# Design review: a minibinder for an Acidilobus DUF447 family protein

The target is a DUF447 family protein from Acidilobus.

Target sequence: MIKGAYYEFIAFPCAVDARYSMPLGVLWGDDRTFSVYRSAGLLRFLADRGTLMLLSPSDPLLFVKSVSHSLEHEVEWEPDGCPRLSGLGGIYRCEYRRLKEYPEEVTFSCSLTEVESPHVPYTRAYGCLVELLVLLTKARAGVVESWYVDYARGLRWCVERSTRGLRSYVDAADAILRELEGIVGKSRGRGQGLQGDS

Starting binder: STAEKKAEKDRDLDEILDILGITDPKERARYKRQIARAKNKQQMMAVLAQAMAENFSGLDEKQKSRVISLIADMFTLLEKINN

The two are predicted to dock like this:
């Protein structure tokens, strides 16, 4: 787990008659916290204190089903309002407490208890760094496409956002991006484009 | 050979750890075991990201570029070992 990074879950409030889920990022700082936009449907089911079940799905398509609200019809619900998630992936019990209210969002603390953990929860930081390095290894091997730089800029932003700007990760992404920009620049403009024969 | 590629990957890791200033023998041995067990690029990146968290931002630009080059080489070596 990266300290200070966001980890991606599907959150299910344990509230009678909620039968609701949505994707939720949990900040893995000194304390675990999450923030919910005031416009988000999840906030309707949160009290000052309570229980969320957090699913790190083994099948990432469950995130899509949560966004469309079809997932709620595919899970069984306990009488206390908690979903039955066994076998679907990593399962964490979040005992939450309201911390702070802002004009656009509400922040909660999250005391996590691991129920099942078949894998490390998702964070975009690892995938985005891997993809940046894959682009760089291709470019170093002479496999260069015009869209590489724009894609790499998006991946750099992914690293920054998912780690909340942690310097070592942002600096690594920037170092990869700068080298990639240099390779692509040489391919396009600094004597690589031979106009004399066209 | 596979043995030569694994040795080269291990030398790349040693140089990364040296640049990052990770000198404790127990810590270095742990990273070497974790990298040896990594079956894919994401598992490898998870280990390397942990090692980089302490010191990468404090490196100069030449050192940063060298660490990135070594990681890219390790990705290429892992791919060749798995194939």
């Amino acid at each position: 787990m990266i300290k200070g990074a966001y980890y991606e879950f599907i959150a299910f409030p344990c509230a009678v008659d909620a039968r609701y889920s949505m994707p939720l990022g949990v900040l893995w700082g000194d304390d675990r916290t999450f923030s919910v936009y005031r416009s988000a449907g999840l906030l309707r089911f949160l009290a000052d204190r309570g229980t969320l079940m957090l699913l790190s799905p083994s099948d990432p398509l469950l995130f899509v089903k949560s966004v469309s609200h079809s997932l709620e019809h595919e899970v069984e619900w306990e009488p206390d309002g908690c979903p039955r998630l066994s076998g679907l992936g990593g399962i964490y019990r979040c005992e939450y407490r309201r911390l702070k209210e802002y004009p656009e969002e509400v922040t909660f603390s999250c005391s996590l208890t691991e129920v099942e953990s078949p894998h490390v929860p998702y964070t975009r930081a690892y995938g985005c760094l891997v993809e940046l390095l894959v682009l760089l290894t291709k470019a170093r091997a002479g496999v260069v496409e015009s869209w590489y730089v724009d894609y790499a800029r998006g991946l750099r932003w992914c690293v920054e956002r998912s780690t909340r700007g942690l310097r070592s990760y942002v600096d690594a992404a920037d170092a990869i991006l700068r080298e990639l920009e240099g390779i692509v620049g040489k391919s396009r403009g600094r004597g690589q484009g031979l106009q004399g024969d066209s | 050979s596979t043995a030569e590629k694994k040795a080269e990957k291990d030398r790349d890791l040693d140089e990364i750890l040296d640049i990052l200033g990770i000198t404790d023998p127990k810590e270095r041995a742990r990273y070497k075991r974790q990298i040896a067990r990594a079956k894919n690029k994401q598992q490898m990146m998870a280990v390397l990201a942990q090692a980089m968290a302490e010191n990468f931002s404090g490196l100069d630009e030449k050192q940063k570029s060298r660490v990135i080059s070594l990681i890219a080489d390790m990705f290429t070596l892992l791919e060749k070992i798995n194939n």

Every structure and every verdict on binding here comes from computation, and none has been measured.

## Helix 4 and the loop before it

The first mutant changes binder Ala72 to Arg, in helix 4, where the alanine only grazes target Leu133, Thr137 and Arg140. If we introduce this swap, what we see is much looser predicted binding than in the starting design. The mutant has no reliably modelled position on the target. A long, positive side chain probably lacks room here and may be repelled by Arg140.

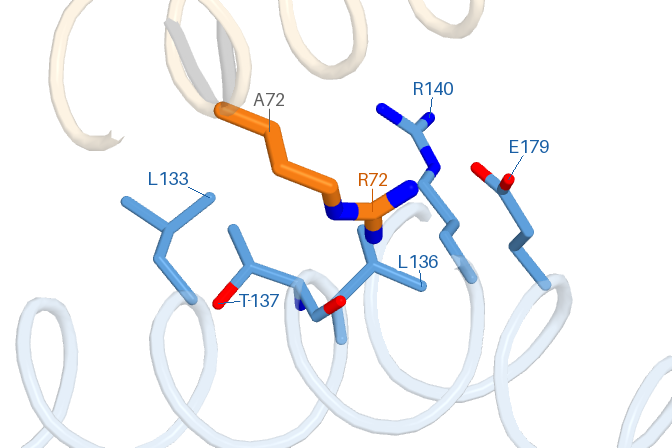
Ala72 to Arg is laid onto the earlier pose near target Leu133, Thr137 and Arg140, with the old side chain gray, the new one orange and target residues blue. Only one of the repeated predictions is pictured each time, with dashes for its possible hydrogen bonds; a bond that most other predictions lack is treated as absent in the text.

Binder Phe56, in the loop between helices 3 and 4, rests against target Ser168, Asp171 and Ala172. Think of Phe56 to Gln as a large downgrade to predicted binding. The binding arrangement becomes uncertain, suggesting that a flexible amide cannot reproduce the phenyl ring's fit.

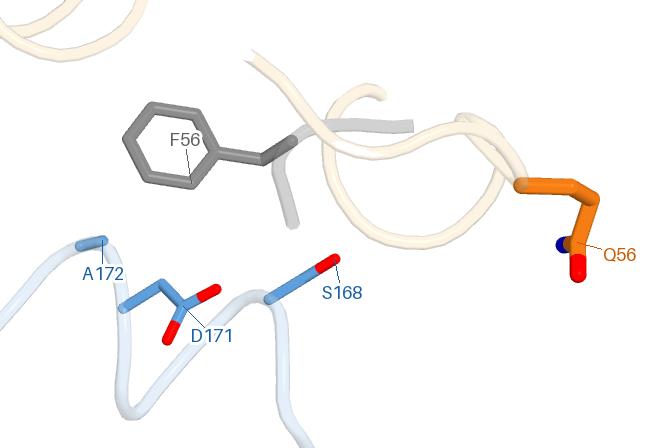
Phe56 to Gln is overlaid on the earlier pose beside target Ser168, Asp171 and Ala172.

It is Thr76 to Ile that is evaluated next, at a helix 4 position that just brushes target Thr137. The result is predicted to bind far more tightly than the starting design. Ile76 sits firmly against Thr137, probably because it keeps threonine's branched shape while offering more nonpolar surface. This becomes the best design so far.

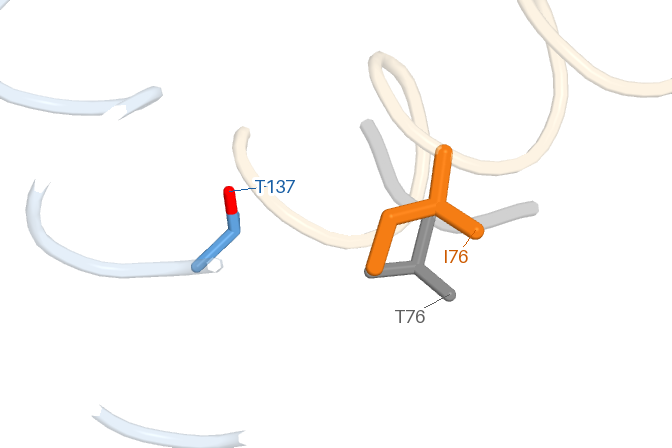
Thr76 to Ile is shown with target Thr137.

## Helix 3 and the adjoining loop

Binder Ala49, in helix 3, lies against target Tyr126 and Tyr169 and makes a backbone hydrogen bond to Tyr169. The Ala49 to Phe mutant is expected to bind much less tightly than the best design so far. No dependable complex emerges. The space beside these tyrosines likely fits a methyl group but not a ring.

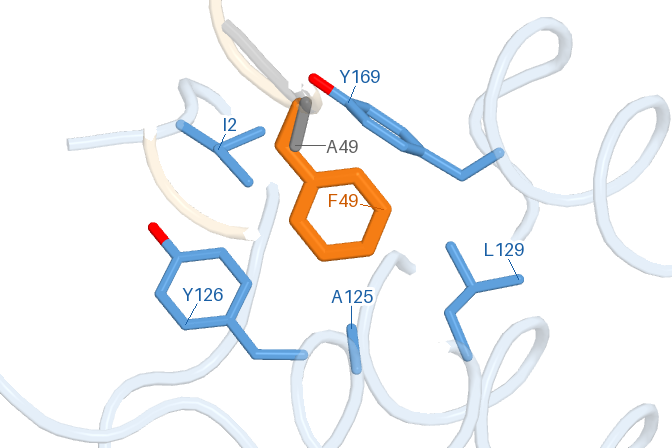
Ala49 to Phe is shown among target Ile2, Tyr126, Leu129 and Tyr169.

Binder Gln42, earlier in helix 3, leans on target Tyr122 and Tyr126. If Gln42 to His is introduced, predicted binding improves. Histidine keeps the same partners, and binder Ala49 gains contact with target Ile2. A flat, polar ring may suit the tyrosines better than a flexible amide does. The swap is carried forward.

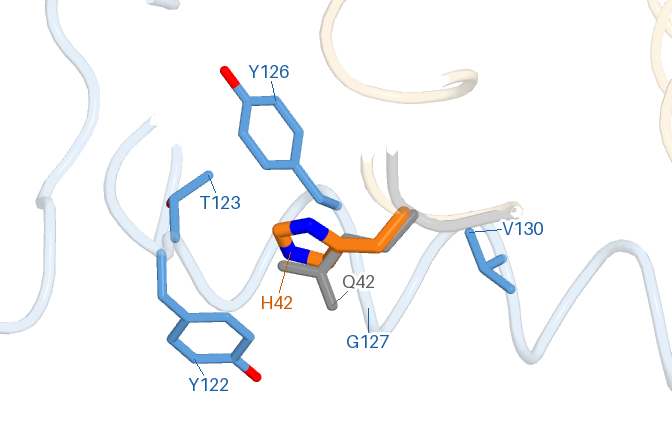
Gln42 to His is shown beside target Tyr122 and Tyr126.

Binder Gln50, also in helix 3, has only glancing contact with target Met1 and Tyr169. If we introduce Gln50 to Glu, the prediction is tighter binding than in the best design so far. Glu50 remains just as peripheral, while binder Lys64 settles more closely against target Asp171. The local contacts do not explain the gain, but the swap is kept.

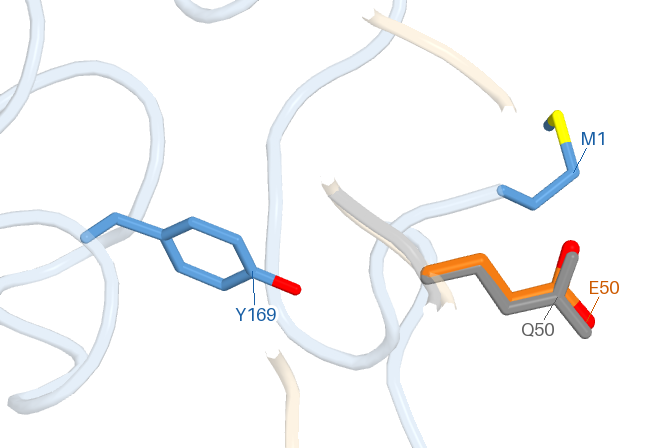
Gln50 to Glu is shown near target Met1 and Tyr169.

The next mutant combines Ala46 to Gln, Glu54 to Arg and Phe56 to Met. In helix 3, binder Ala46 meets target Val120 and Tyr126. In the loop, Glu54 skims target Ser168, and Phe56 covers Ser168, Asp171 and Ala172. Think of the set as a large downgrade to predicted binding. The binder can no longer be placed with confidence. Crowding at position 46, charge reversal at 54 or loss of the ring at 56 could each contribute, and their effects cannot be separated.

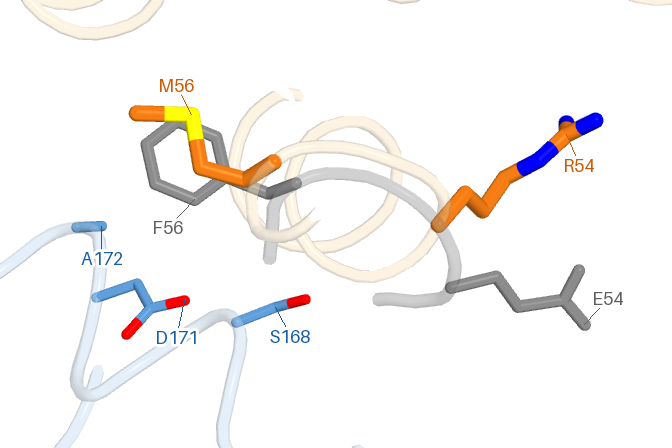
Phe56 to Met and Glu54 to Arg are shown with target Ser168, Asp171 and Ala172.

## Around target Asp171 and Val130

Under evaluation now is Lys64 to Tyr, in helix 4, where the binder's lysine lies along target Asp171 and forms a salt bridge with it. The result is predicted to be a far looser binder than the best design so far, and its placement is unreliable. Tyrosine cannot supply the positive charge, so the lost ion pair is a likely cause, perhaps along with the ring's bulk.

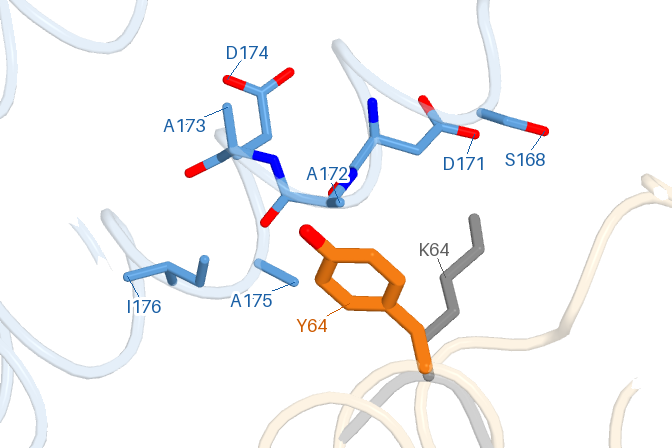
Lys64 to Tyr is overlaid on the earlier pose near target Asp171, Ala172 and Ala175.

Binder Met45, in helix 3, nestles against target Tyr126, Leu129 and Val130. The Met45 to Glu mutant should, by prediction, bind much less tightly than the best design so far. It finds no convincing position on the target. Methionine appears closely matched to this nonpolar patch, where burying a carboxylate would be costly.

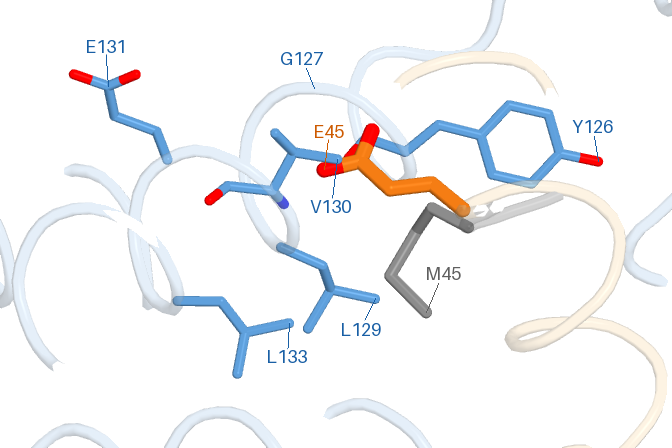
Met45 to Glu is laid onto the earlier pose against target Tyr126, Leu129 and Val130.

Binder Phe75, in helix 4, contacts target Val130 and Leu133. If Phe75 to Leu is introduced, predicted binding stays about the same. Leucine holds on to Leu133 but no longer reaches Val130, and binder Lys64 fits less closely against target Asp171. A smaller hydrophobic group seems sufficient here, but it brings no gain and Phe75 stays.

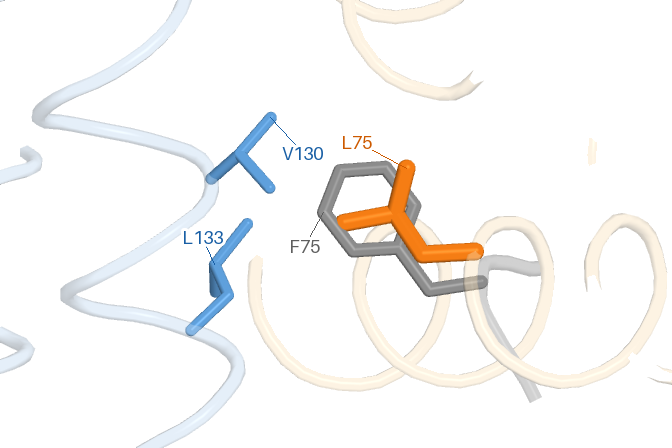
Phe75 to Leu is shown with target Val130 and Leu133.

Another mutant joins Met45 to Ala, Phe56 to Leu and Lys64 to Ala. The original binder residues engage, respectively, the target's Tyr126, Leu129 and Val130 patch, its surface at Ser168, Asp171 and Ala172, and the charge of Asp171. If we introduce these swaps together, we see much looser predicted binding. The modelled complex is too uncertain to yield contacts. Less nonpolar surface and a missing salt bridge are plausible causes, though no single swap can be blamed.

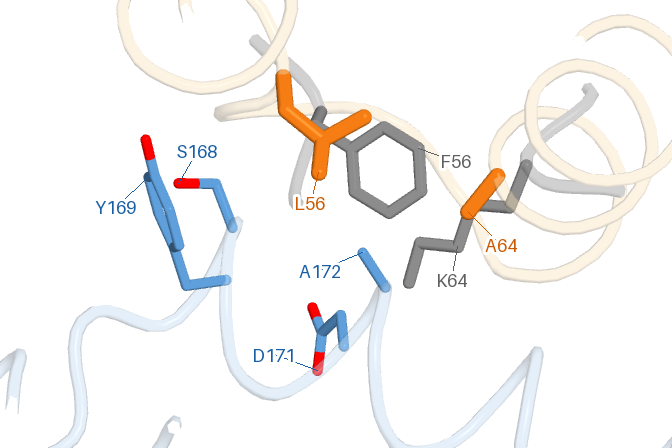
Phe56 to Leu and Lys64 to Ala are shown near target Ser168, Asp171 and Ala172.

## The Val130 and Ser168 surfaces

Binder Lys41, in helix 3, rests against target Val130. Think of Lys41 to Ile as a large downgrade to predicted binding. Isoleucine still touches Val130, so the contacts do not account for the drop. A nonpolar neighbour on the target evidently does not guarantee that a more hydrophobic side chain will help.

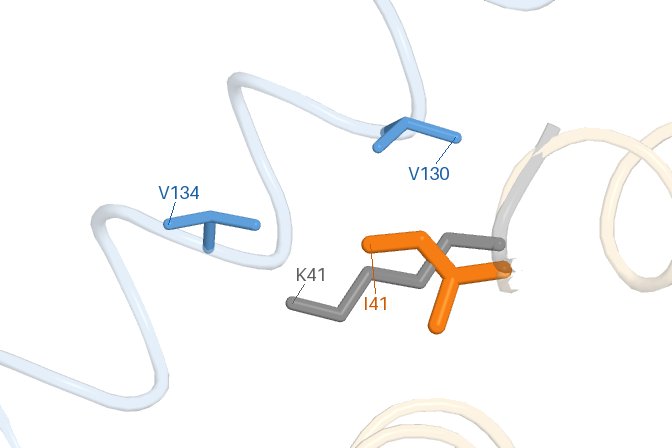
Lys41 to Ile is shown beside target Val130 and Val134.

It is Phe56 to Trp that is evaluated next, at the binder loop position covering target Ser168, Asp171 and Ala172. This mutant is expected to bind far more loosely than the best design so far, and it has no trustworthy docked structure. Aromatic character alone is apparently not enough. Together with the glutamine result, this points to a site that favors phenylalanine's particular size and shape.

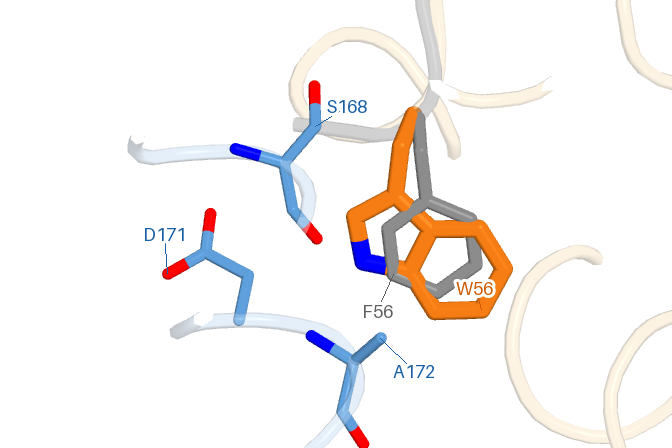
Phe56 to Trp is shown with target Ser168, Asp171 and Ala172.

The Met45 to Phe mutant replaces the binder side chain lying against target Tyr126, Leu129 and Val130. It is predicted to bind much less tightly than the best design so far. How it would sit on the target is unresolved. Phenylalanine is nonpolar too, but its rigid ring probably cannot follow the surface as methionine's slender chain does.

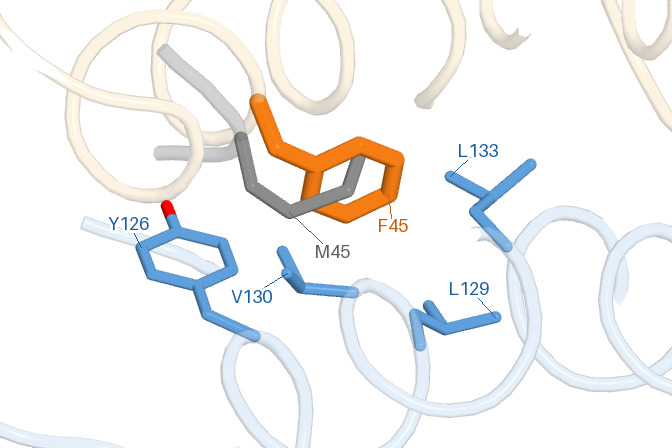
Met45 to Phe is shown among target Tyr126, Leu129, Val130 and Leu133.

Binder Ala53, at the end of helix 3, makes a backbone hydrogen bond to target Ser168. If Ala53 to Lys is introduced, predicted binding weakens sharply. The hydrogen bond survives, so the contacts leave the loss unexplained. The added length or positive charge may be unwelcome this close to the target.

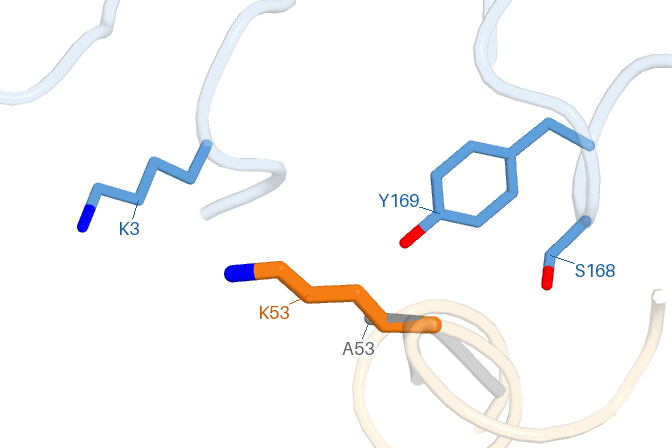
Ala53 to Lys is shown near target Lys3, Ser168 and Tyr169.

Binder Met45, on the target's Tyr126, Leu129 and Val130 patch, is changed again. If we introduce Met45 to Tyr, what we see is far looser predicted binding. Again no reliable complex forms in the model. The results with glutamate, phenylalanine and tyrosine together suggest that the site needs a side chain that is both nonpolar and flexible.

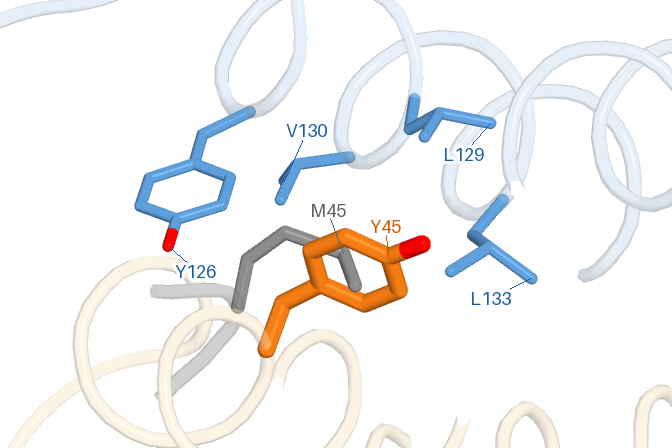
Met45 to Tyr is shown among target Tyr126, Leu129, Val130 and Leu133.

Binder Ser57, in the loop, touches target Arg167 and makes a backbone hydrogen bond to Ser168. Think of Ser57 to Tyr as a neutral swap for predicted binding. Both interactions persist, probably because the ring has room toward the solvent and a backbone bond depends little on the side chain. Ser57 is retained.

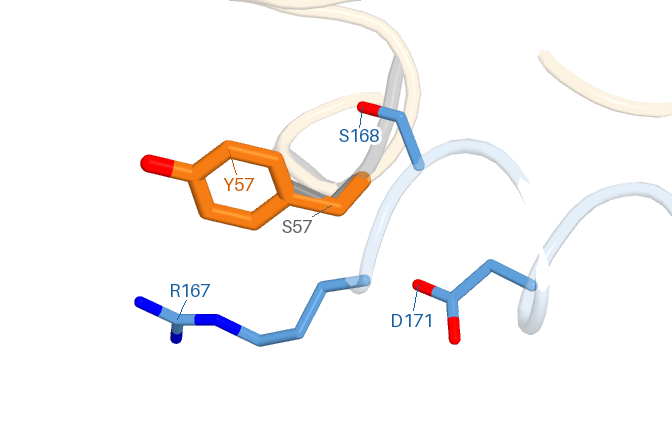
Ser57 to Tyr is shown with target Arg167, Ser168 and Asp171.

Lys5 to Pro, Lys41 to Ser and Gln43 to Glu are evaluated together. Binder Lys41 touches target Val130, while Lys5 in helix 1 and Gln43 in helix 3 have no lasting contact with the target. The result is predicted to be a tighter binder than the best design so far. Ser41 still meets Val130, and binder His42 gains a hydrogen bond to the backbone of target Val120. Helix 3 may sit a little differently, or the lower net charge may help, but no swap can be credited alone. All three are kept.

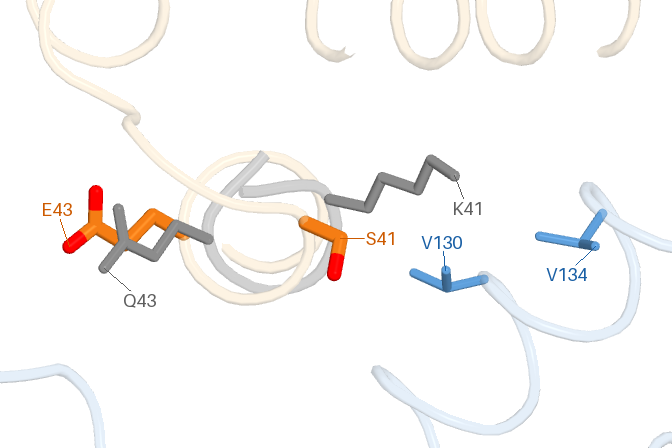
Lys41 to Ser and Gln43 to Glu are shown with target Val130 and Val134.

## The assembled interface

The best design overall carries Lys5 to Pro, Lys41 to Ser, Gln42 to His, Gln43 to Glu, Gln50 to Glu and Thr76 to Ile. It is predicted to bind far more tightly than the starting design, with a confidently modelled interface.

Final binder: STAEPKAEKDRDLDEILDILGITDPKERARYKRQIARAKNSHEMMAVLAEAMAENFSGLDEKQKSRVISLIADMFILLEKINN

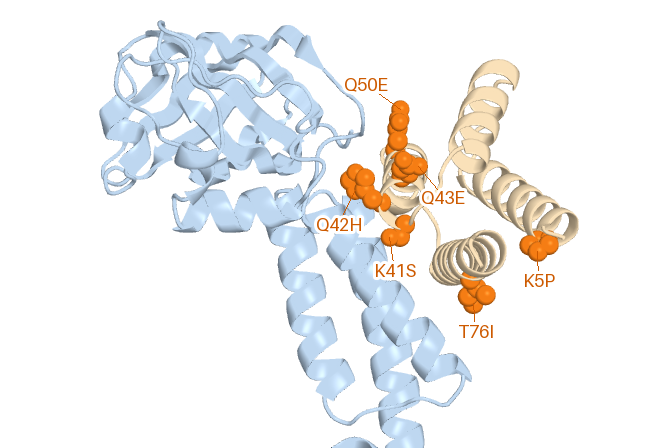
The final complex shows the target in pale blue, the binder in pale orange and the side chains that differ from the start as orange spheres.

## What this target wants from a binder

The predictions favor closely fitted side chains along binder helices 3 and 4 and the loop between them. On helix 3, they favor flexible, nonpolar Met45 against target Tyr126, Leu129 and Val130, small Ala49 beside Tyr126 and Tyr169, and His42 against Tyr122 and Tyr126. Glu50 also helps, for unclear reasons. In the loop, they favor Phe56 over target Ser168, Asp171 and Ala172, flanked by backbone hydrogen bonds to Ser168.

On helix 4, they favor positive Lys64 opposite target Asp171, small Ala72, and branched, nonpolar Ile76 against Thr137, which gives the largest single gain. Binder Ile68 and Ile71 add nonpolar contact, and Glu61 and Ser69 pair with target Arg178 and Arg140, though none of these is tested by a swap.

Binder position 57 tolerates tyrosine and position 75 tolerates leucine. The predictions argue against a ring or a negative charge at 45, a bulky ring at 49, a long positive side chain at 53 or 72, isoleucine at 41, and replacing Phe56 or Lys64.